The target is methylated-DNA-protein-cysteine S-methyltransferase, a DNA repair protein: MFVRDPKRLAPYVQQLKEYFTGTRRVFDVPIDISEFGTEFQRRVLQAVQRIPYGMTISYGGVATSMPDASSYRSVEHAVALNPVLFFIPDHRVVLSNNQVGTYRLGQQEKIRLIKLEKSHLHGNS

The starting binder is a nanobody of 115 residues: QLQLVESGGGLVQAGGSMRLSCAASRNIFLYLMGWHRQAPGKQRELVAKILVFFETYADSVKGRFTISRDNTKNTVYLQMNSLKVEDTAVYYCAAIDLIHFGTYWGQGTQVTVSS

Predicted starting complex, target first:
């Protein structure tokens, strides 16, 4: 687990509450995926982590942003393995042509997360 | 370990209402809470789920069922209105841990809708 100390969960819980109410755009709690998956999968998740609040990017866009020539399907697979939802914002990675794609918690939840962020995009942070 | 206990099931006439409760042994804020149901001879299906305050419903129950949560009581509810015979099933409470992704199920409660 990427947060190991139960006494240290309180900052993570508080920031999630702020995120879901639309008052937090950026998480500043430590997330450590250094022992997760393959090196490629970690690089994909790190690229996803850099997608700004209120923005979406395609799986192909993630692949293009990486130094390796990555296939769309390799990126899609790595994103689906995301072990730390919200903190690594894979809900911001979508299919082409206004298609949202799948999400571990359900497609409707992905749509709602995208809408939550867009509705708060122009506020001060 | 999270424990879930459903209550409120029983027999009700078509067109009637019923409220199910799911009491959790721990604070439920960090869980995706939901209700699933399984009719005899059918696969278990999602009825409703709630992520913090985002509610999602199966098409077959939209406008008739409402999911809600009371974090102070660690309880999730399913208000079922305008019940139909096809709503007859065993209803299960489910919780997905948003941090560790474990899934937890209750024992189920029978809902029977008579015509």
């Amino acid at each position: 687990m990427f947060v190991r100390d139960p006494k240290r969960l309180a900052p993570y819980v508080q920031q999630l509450k702020e995120y879901f109410t639309g008052t937090r755009r950026v998480f500043d709690v430590p997330i450590d995926i250094s022992e997760f998956g393959t090196e490629f999968q970690r690089r994909v998740l790190q690229a996803v982590q850099r997608i700004p609040y209120g923005m979406t990017i395609s799986y192909g866009g993630v692949a293009t942003s990486m130094p390796d020539a990555s296939s769309y399907r390799s990126v899609e697979h790595a994103v689906a393995l995301n072990p730390v939802l919200f903190f690594i914002p894979d809900h911001r990675v979508v299919l082409s042509n206004n298609q949202v794609g799948t999400y571990r918690l359900g497609q409707q939840e992905k749509i709602r997360l995208i809408k939550l962020e867009k509705s708060h995009l122009h506020g001060n942070s | 370990q999270l424990q879930l206990v459903e209550s409120g099931g029983g027999l009700v006439q078509a067109g009637g209402s019923m409220r199910l409760s799911c009491a959790a042994s721990r604070n439920i804020f960090l869980y995706l809470m939901g209700w699933h149901r399984q009719a005899p001879g059918k696969q278990r299906e999602l009825v409703a789920k709630i992520l913090v305050f985002f509610e999602t419903y199966a098409d077959s129950v939209k406008g008739r069922f409402t999911i809600s949560r009371d974090n102070t009581k660690n309880t999730v509810y399913l208000q079922m209105n305008s019940l139909k015979v096809e709503d007859t099933a065993v209803y299960y409470c489910a919780a997905i841990d948003l941090i560790h992704f474990g899934t937890y199920w209750g024992q189920g409660t029978q809902v029977t809708v008579s015509s």

The site on the target combines helices and loops. The helices supply hydrophobic residues such as V13, L16 and F20, along with charged K17, E109 and R112, while the loops supply the largely nonpolar stretch from P83 to F87, plus R104 and L105. Numbering runs sequentially along each chain and follows no antibody scheme.

None of these binders has been made or assayed, so every structure and outcome is computed. Each round compares a variant with the template, the best design so far. The first template is the starting nanobody, which cannot be placed on the target with confidence.

Round 1 makes K49R in CDR2. Here's what it does to this binder: it lowers predicted affinity. Arginine keeps the positive charge on a broader end group, but neither version has a reliable pose, so contacts cannot explain the drop. K49 stays.

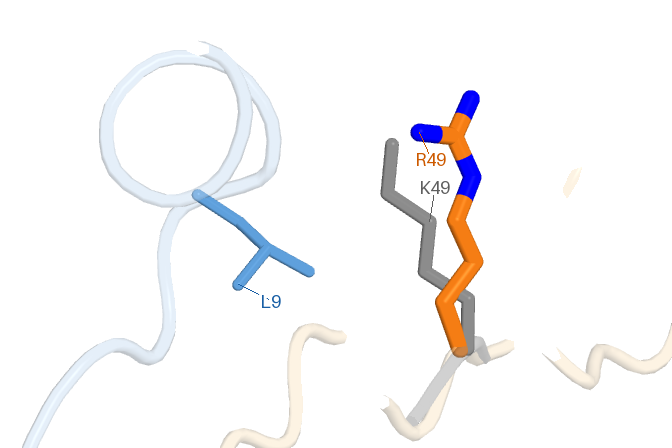
K49R near target L9, with the old binder laid onto the new pose, the old side chain in gray, the new in orange and the target in blue. Here and below, any dashes link polar atoms that lie close in one sampled model; the text goes by what most predictions agree on, which may be fewer bonds.

Round 2 makes F101L in CDR3. What it does, basically, is boost predicted binding by a wide margin. The nanobody now takes a well-defined position, with L101 against target P83, L85 and R104. Leucine is still hydrophobic but smaller and more adaptable than a ring, which may suit this loop surface. This variant becomes the template.

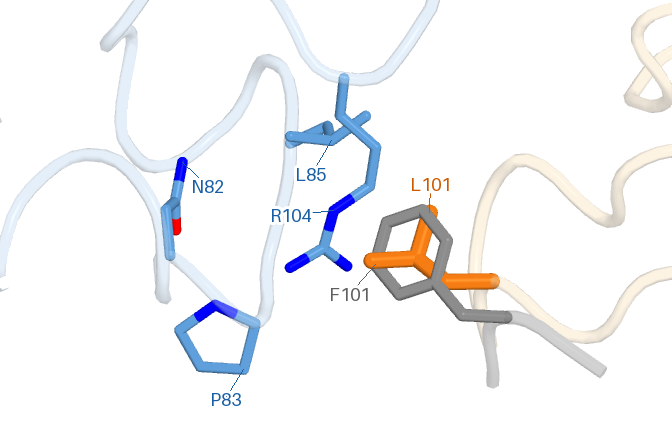
F101L with target N82, P83, L85 and R104.

In round 3, K49V with L51Y in CDR2 strongly disfavors modelled binding to the target. In the template, K49 forms a salt bridge with target E109 and a hydrogen bond to the backbone of target L105, while L51 nestles against target F20, L105 and E109. Valine can make neither polar bond, and tyrosine may crowd the leucine's space. The variant has no dependable pose, and either substitution could be responsible.

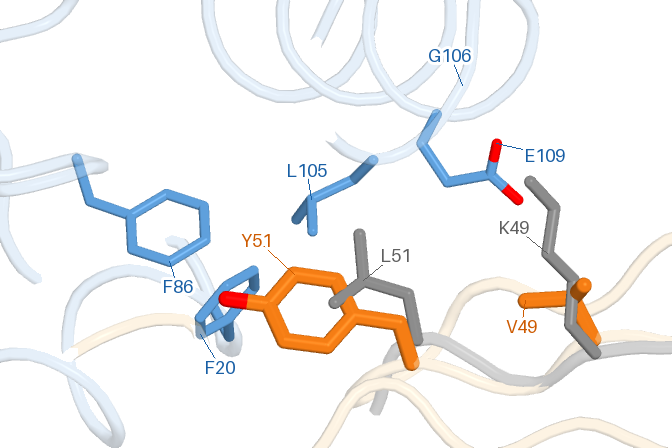
K49V and L51Y laid onto the earlier design's pose, with target F20, F86, L105, G106 and E109.

Round 4 pairs L32M in CDR1 with L51Q in CDR2. Here's what they do: they sharply lower predicted affinity. Both leucines touch target L105 in the template, and the variant cannot be placed reliably. Glutamine brings a polar amide to a mostly greasy contact and methionine adds flexibility, but their effects cannot be separated.

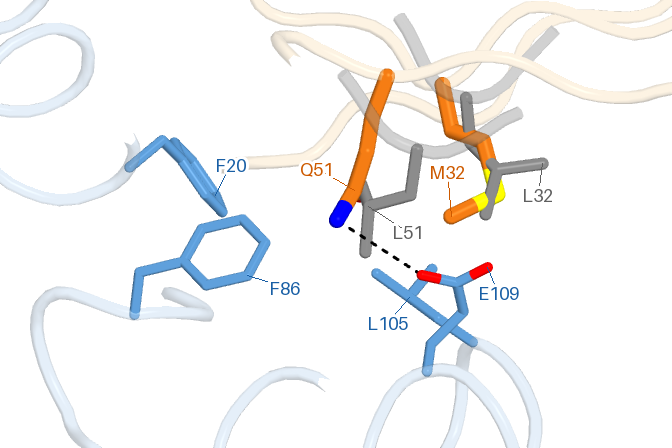
L32M and L51Q with target F20, F86, L105 and E109.

Round 5 tries F29V in CDR1, and what it does is greatly reduce computed binding. F29 lies against target K17, whereas valine touches both V13 and K17 on that helix. The added neighbor does not explain the loss. Possibly the broad ring covers the lysine's hydrocarbon stem better than a short, branched side chain can. F29 stays.

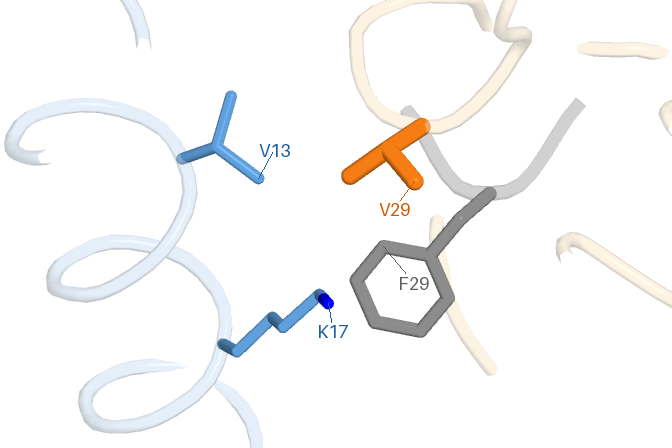
F29V with target V13 and K17.

In round 6, K49R in CDR2 with I99Y in CDR3 heavily disfavors predicted binding. The template's I99 rests on target L16, and its K49 bonds to target L105 and E109. The variant has no trustworthy pose. Arginine may fit the lysine's partners poorly, consistent with round 1, though the bulkier tyrosine could also contribute.

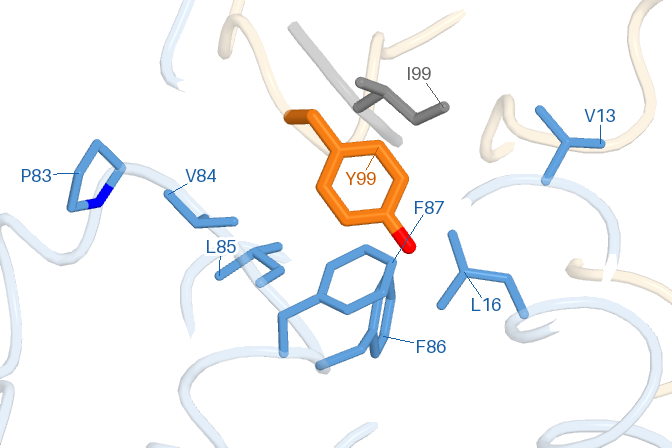
I99Y laid onto the earlier design's pose, with target V13, L16 and P83 through F87.

Round 7 combines L51V in CDR2 with L101V in CDR3. Here's their effect on this binder: modelled affinity falls steeply. No reliable pose remains. Valine is a carbon shorter than leucine and branches closer to the backbone, so it may fail to reach target F20 and L105 from position 51, or target P83 and R104 from position 101. The template keeps both leucines.

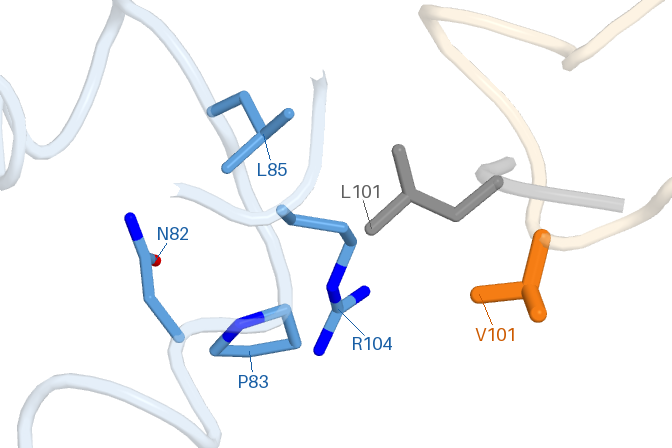
L101V laid onto the earlier design's pose, with target N82, P83, L85 and R104.

Round 8 makes F53M and F54Y in CDR2. What they do, basically, is leave predicted binding about where it was. Position 53 only grazes target F20 with either side chain. Tyrosine at 54 keeps the contact with target R112 but loses target L116, while binder L30 picks up target F20. These positions seem to tolerate other large side chains, but with no clear gain the template is unchanged.

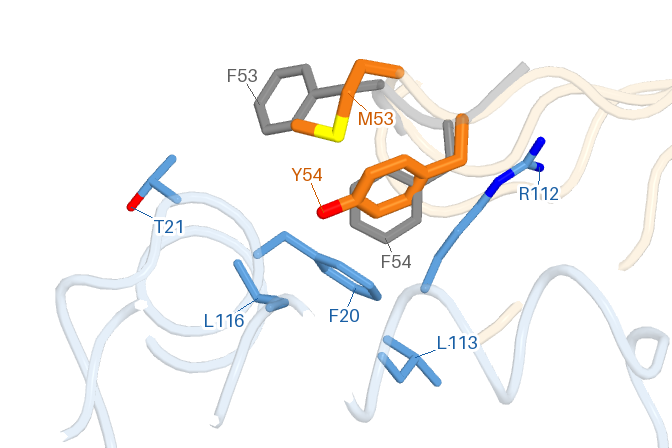
F53M and F54Y with target F20, T21, R112, L113 and L116.

In round 9, I99F with L101F within CDR3 strongly disfavors computed binding. Position 99 moves from target L16 to V84 and F87, and position 101 trades target L85 for N82 while keeping P83 and R104. Binder F29, L51 and F54 gain contacts, and L30 loses target L16. Undoing round 2 is a plausible cost, although the ring at 99 may matter too. New contacts need not mean a better fit.

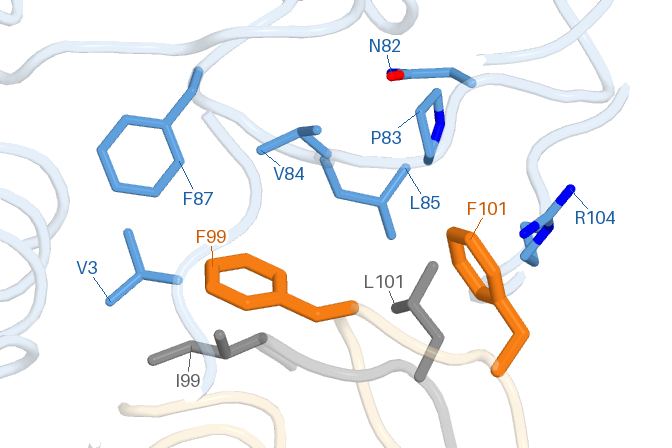
I99F and L101F with target V3, N82, P83, V84, L85, F87 and R104.

Round 10 tries L32F in CDR1. Here's what it does: it lowers expected affinity by a large amount. Leucine touches target L105, and phenylalanine keeps that contact while extending to target E109. Binder L30 again loses target L16. Since E109 is the salt-bridge partner of binder K49, the ring may be crowding a useful polar pairing. L32 stays.

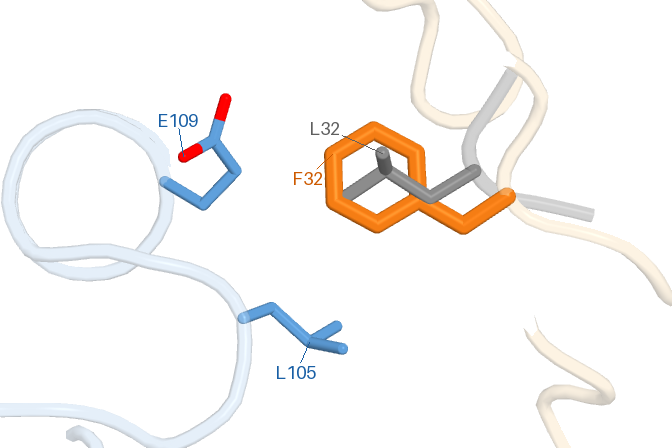
L32F with target L105 and E109.

Round 11 brings L51D and F54L into CDR2, and what they do is cut predicted binding severely. The variant finds no convincing position. Aspartate would put a negative charge beside target E109 and against nonpolar F20 and L105, a likely penalty. Shrinking F54, which lies on target R112 and L116 in the template, may add to it.

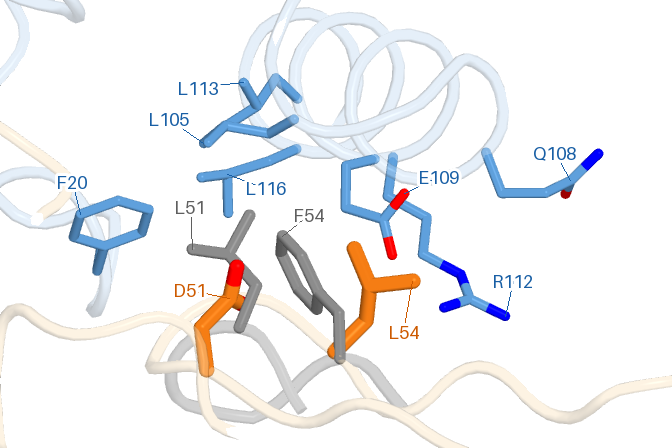
L51D and F54L laid onto the earlier design's pose, with target F20, L105, Q108, E109, R112, L113 and L116.

In round 12, L51V in CDR2 with I96M in CDR3 weighs heavily against modelled binding. Both original side chains touch target L105, and the variant's placement is too uncertain to read. The packing around that leucine may depend on shape as well as hydrophobicity. L51V also appears in round 7, but neither round isolates it.

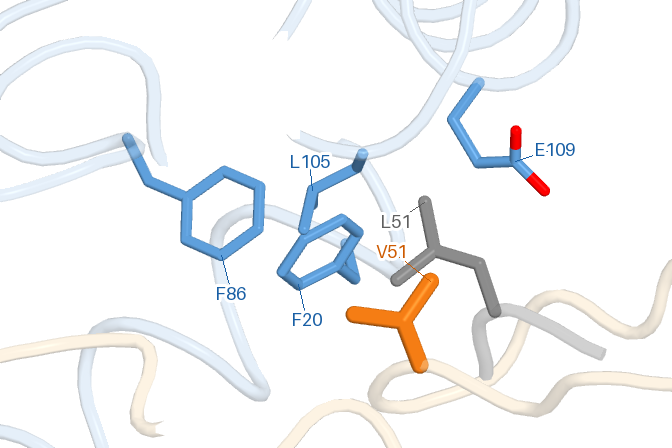
L51V with target F20, F86, L105 and E109.

Round 13 makes I99V in CDR3. Here's what that does to the binder: predicted affinity drops a long way. Isoleucine reaches target L16, whereas valine, one carbon smaller, merely brushes target P83. The likely lesson is that even a conservative substitution is costly when it leaves a side chain short of its partner. I99 stays.

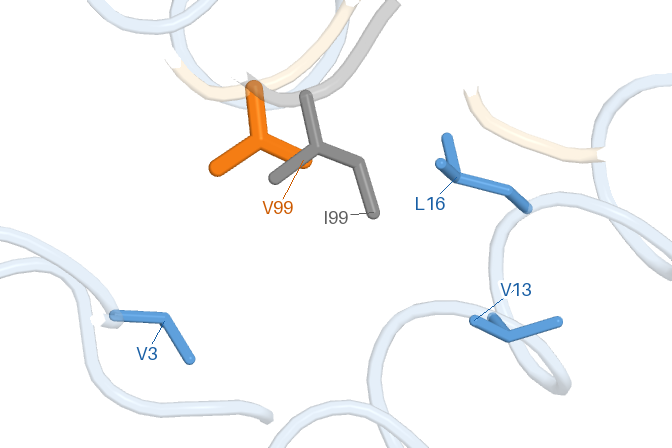
I99V with target V3, V13 and L16.

Round 14 makes H100G in CDR3. What it does, basically, is boost computed binding. Histidine leans on target M1, whereas glycine uses its backbone to hydrogen-bond with the backbone of target P83 and with target R104. Removing the side chain probably lets the loop bend or approach more closely.

The rest of the interface adjusts. Binder F29 gains target V13, L51 gains target F86 and F54 gains target F20, while L30 loses target L16 and L101 loses target L85. H100G joins F101L in the template.

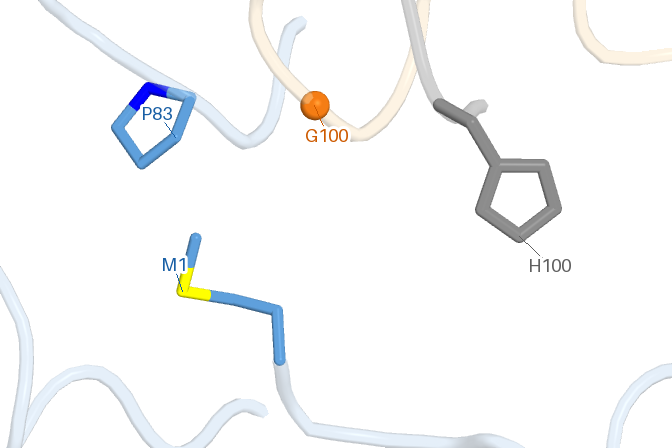
H100G with target M1 and P83.

In round 15, I99F alone within CDR3 strongly disfavors predicted binding. In the updated template, I99 sits against target F2 and F87. Phenylalanine touches target L16, V84 and F87 and adds a backbone hydrogen bond to target R4, but binder L101 loses target P83. The ring may find room only by displacing the loop around it, and it is not kept.

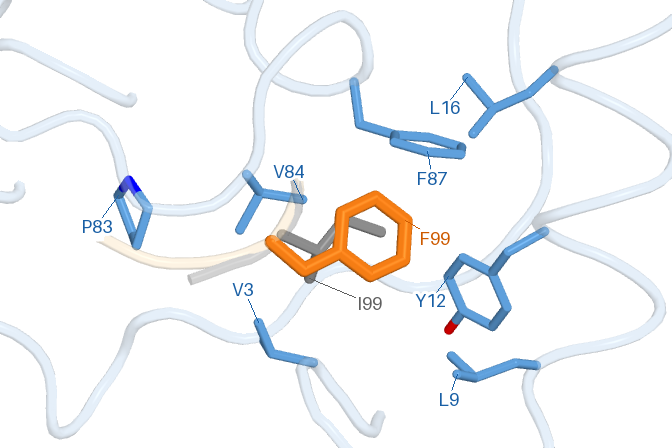
I99F with target V3, L9, Y12, L16, P83, V84 and F87.

Round 16 pairs F29P in CDR1 with T56S in CDR2. Here's the result: modelled affinity is much lower. F29 spans target V13, L16 and K17, of which proline retains only V13. T56 hydrogen-bonds to target E109 and R112, whereas serine hardly reaches E109. Binder E55 also loses its bond to target R112, and gains such as a salt bridge from binder D97 to target R4 do not compensate. Either substitution could account for the decline.

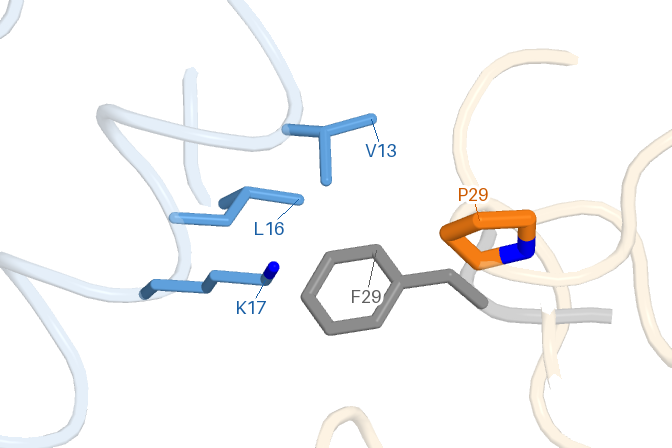
F29P with target V13, L16 and K17.

Round 17 combines E55P in CDR2 with I99F in CDR3, and what they do is greatly reduce expected binding. Proline preserves the backbone hydrogen bond to target R112, while position 99 keeps target F87 and exchanges F2 for L9 and L16. Binder L51, F54 and I96 lose target F86, L113 and L105, respectively. Round 15 suggests that I99F is enough to cause the drop, so proline's own effect remains unknown.

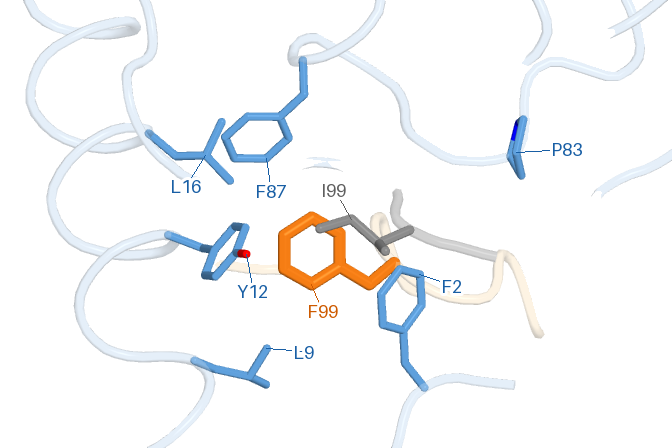
I99F with target F2, L9, Y12, L16, P83 and F87.

In round 18, F54M in CDR2 with D97A in CDR3 favors predicted binding to the target. Methionine keeps target F20 and R112 but gives up L113, and alanine retains the backbone hydrogen bond to target R104, which needs no acidic side chain. Binder F53 gains target K17, while I99 loses target F87. A more pliable residue at 54 or the removal of a charge at 97 could help, but the contacts do not settle which. Both are carried forward.

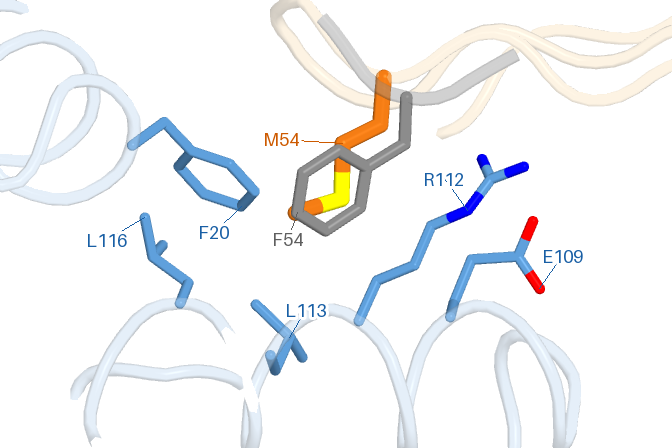
F54M with target F20, E109, R112, L113 and L116.

The best design of the series carries F54M, D97A, H100G and F101L. It is predicted to bind far better than the start, through a confidently modelled interface: QLQLVESGGGLVQAGGSMRLSCAASRNIFLYLMGWHRQAPGKQRELVAKILVFMETYADSVKGRFTISRDNTKNTVYLQMNSLKVEDTAVYYCAAIALIGLGTYWGQGTQVTVSS

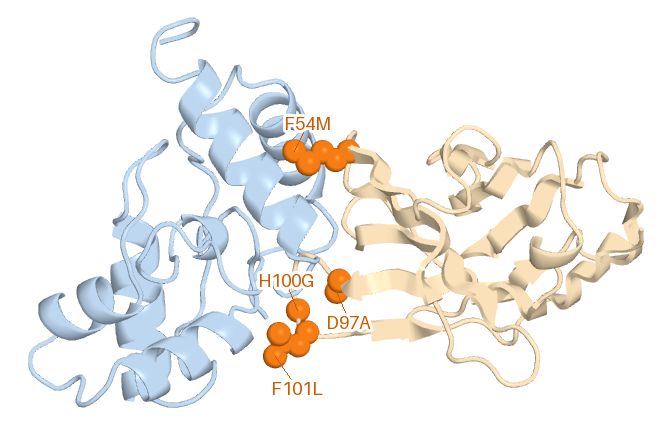
The whole final complex, with the target in pale blue, the binder in pale orange and the side chains that differ from the start as orange spheres.

Against this target, the predictions favor closely fitted aliphatic side chains around target L105, supplied by binder L32, L51, I96 and L98, with L51 also reaching target F20 and F86. Beside them, the favored design has a lysine at 49 to pair with target E109 and a threonine at 56 to hydrogen-bond with target E109 and R112. Much of the evidence for these positions comes from paired substitutions or from contacts alone. Single substitutions give firmer support to leucine at 32 and to an aromatic ring at 29, lying along target V13, L16 and K17.

In CDR3, the predictions favor a backbone that can hydrogen-bond to target P83, L85 and R104, with glycine at 100 between isoleucine at 99 and leucine at 101. Binder positions 53 and 54 appear more tolerant of different large, mostly nonpolar side chains, and methionine at 54 is favored together with alanine at 97. The computed results argue against phenylalanine at 32, 99 or 101, against trimming 29 or 99 to valine and, less directly, against making 51 shorter, bulkier, polar or charged.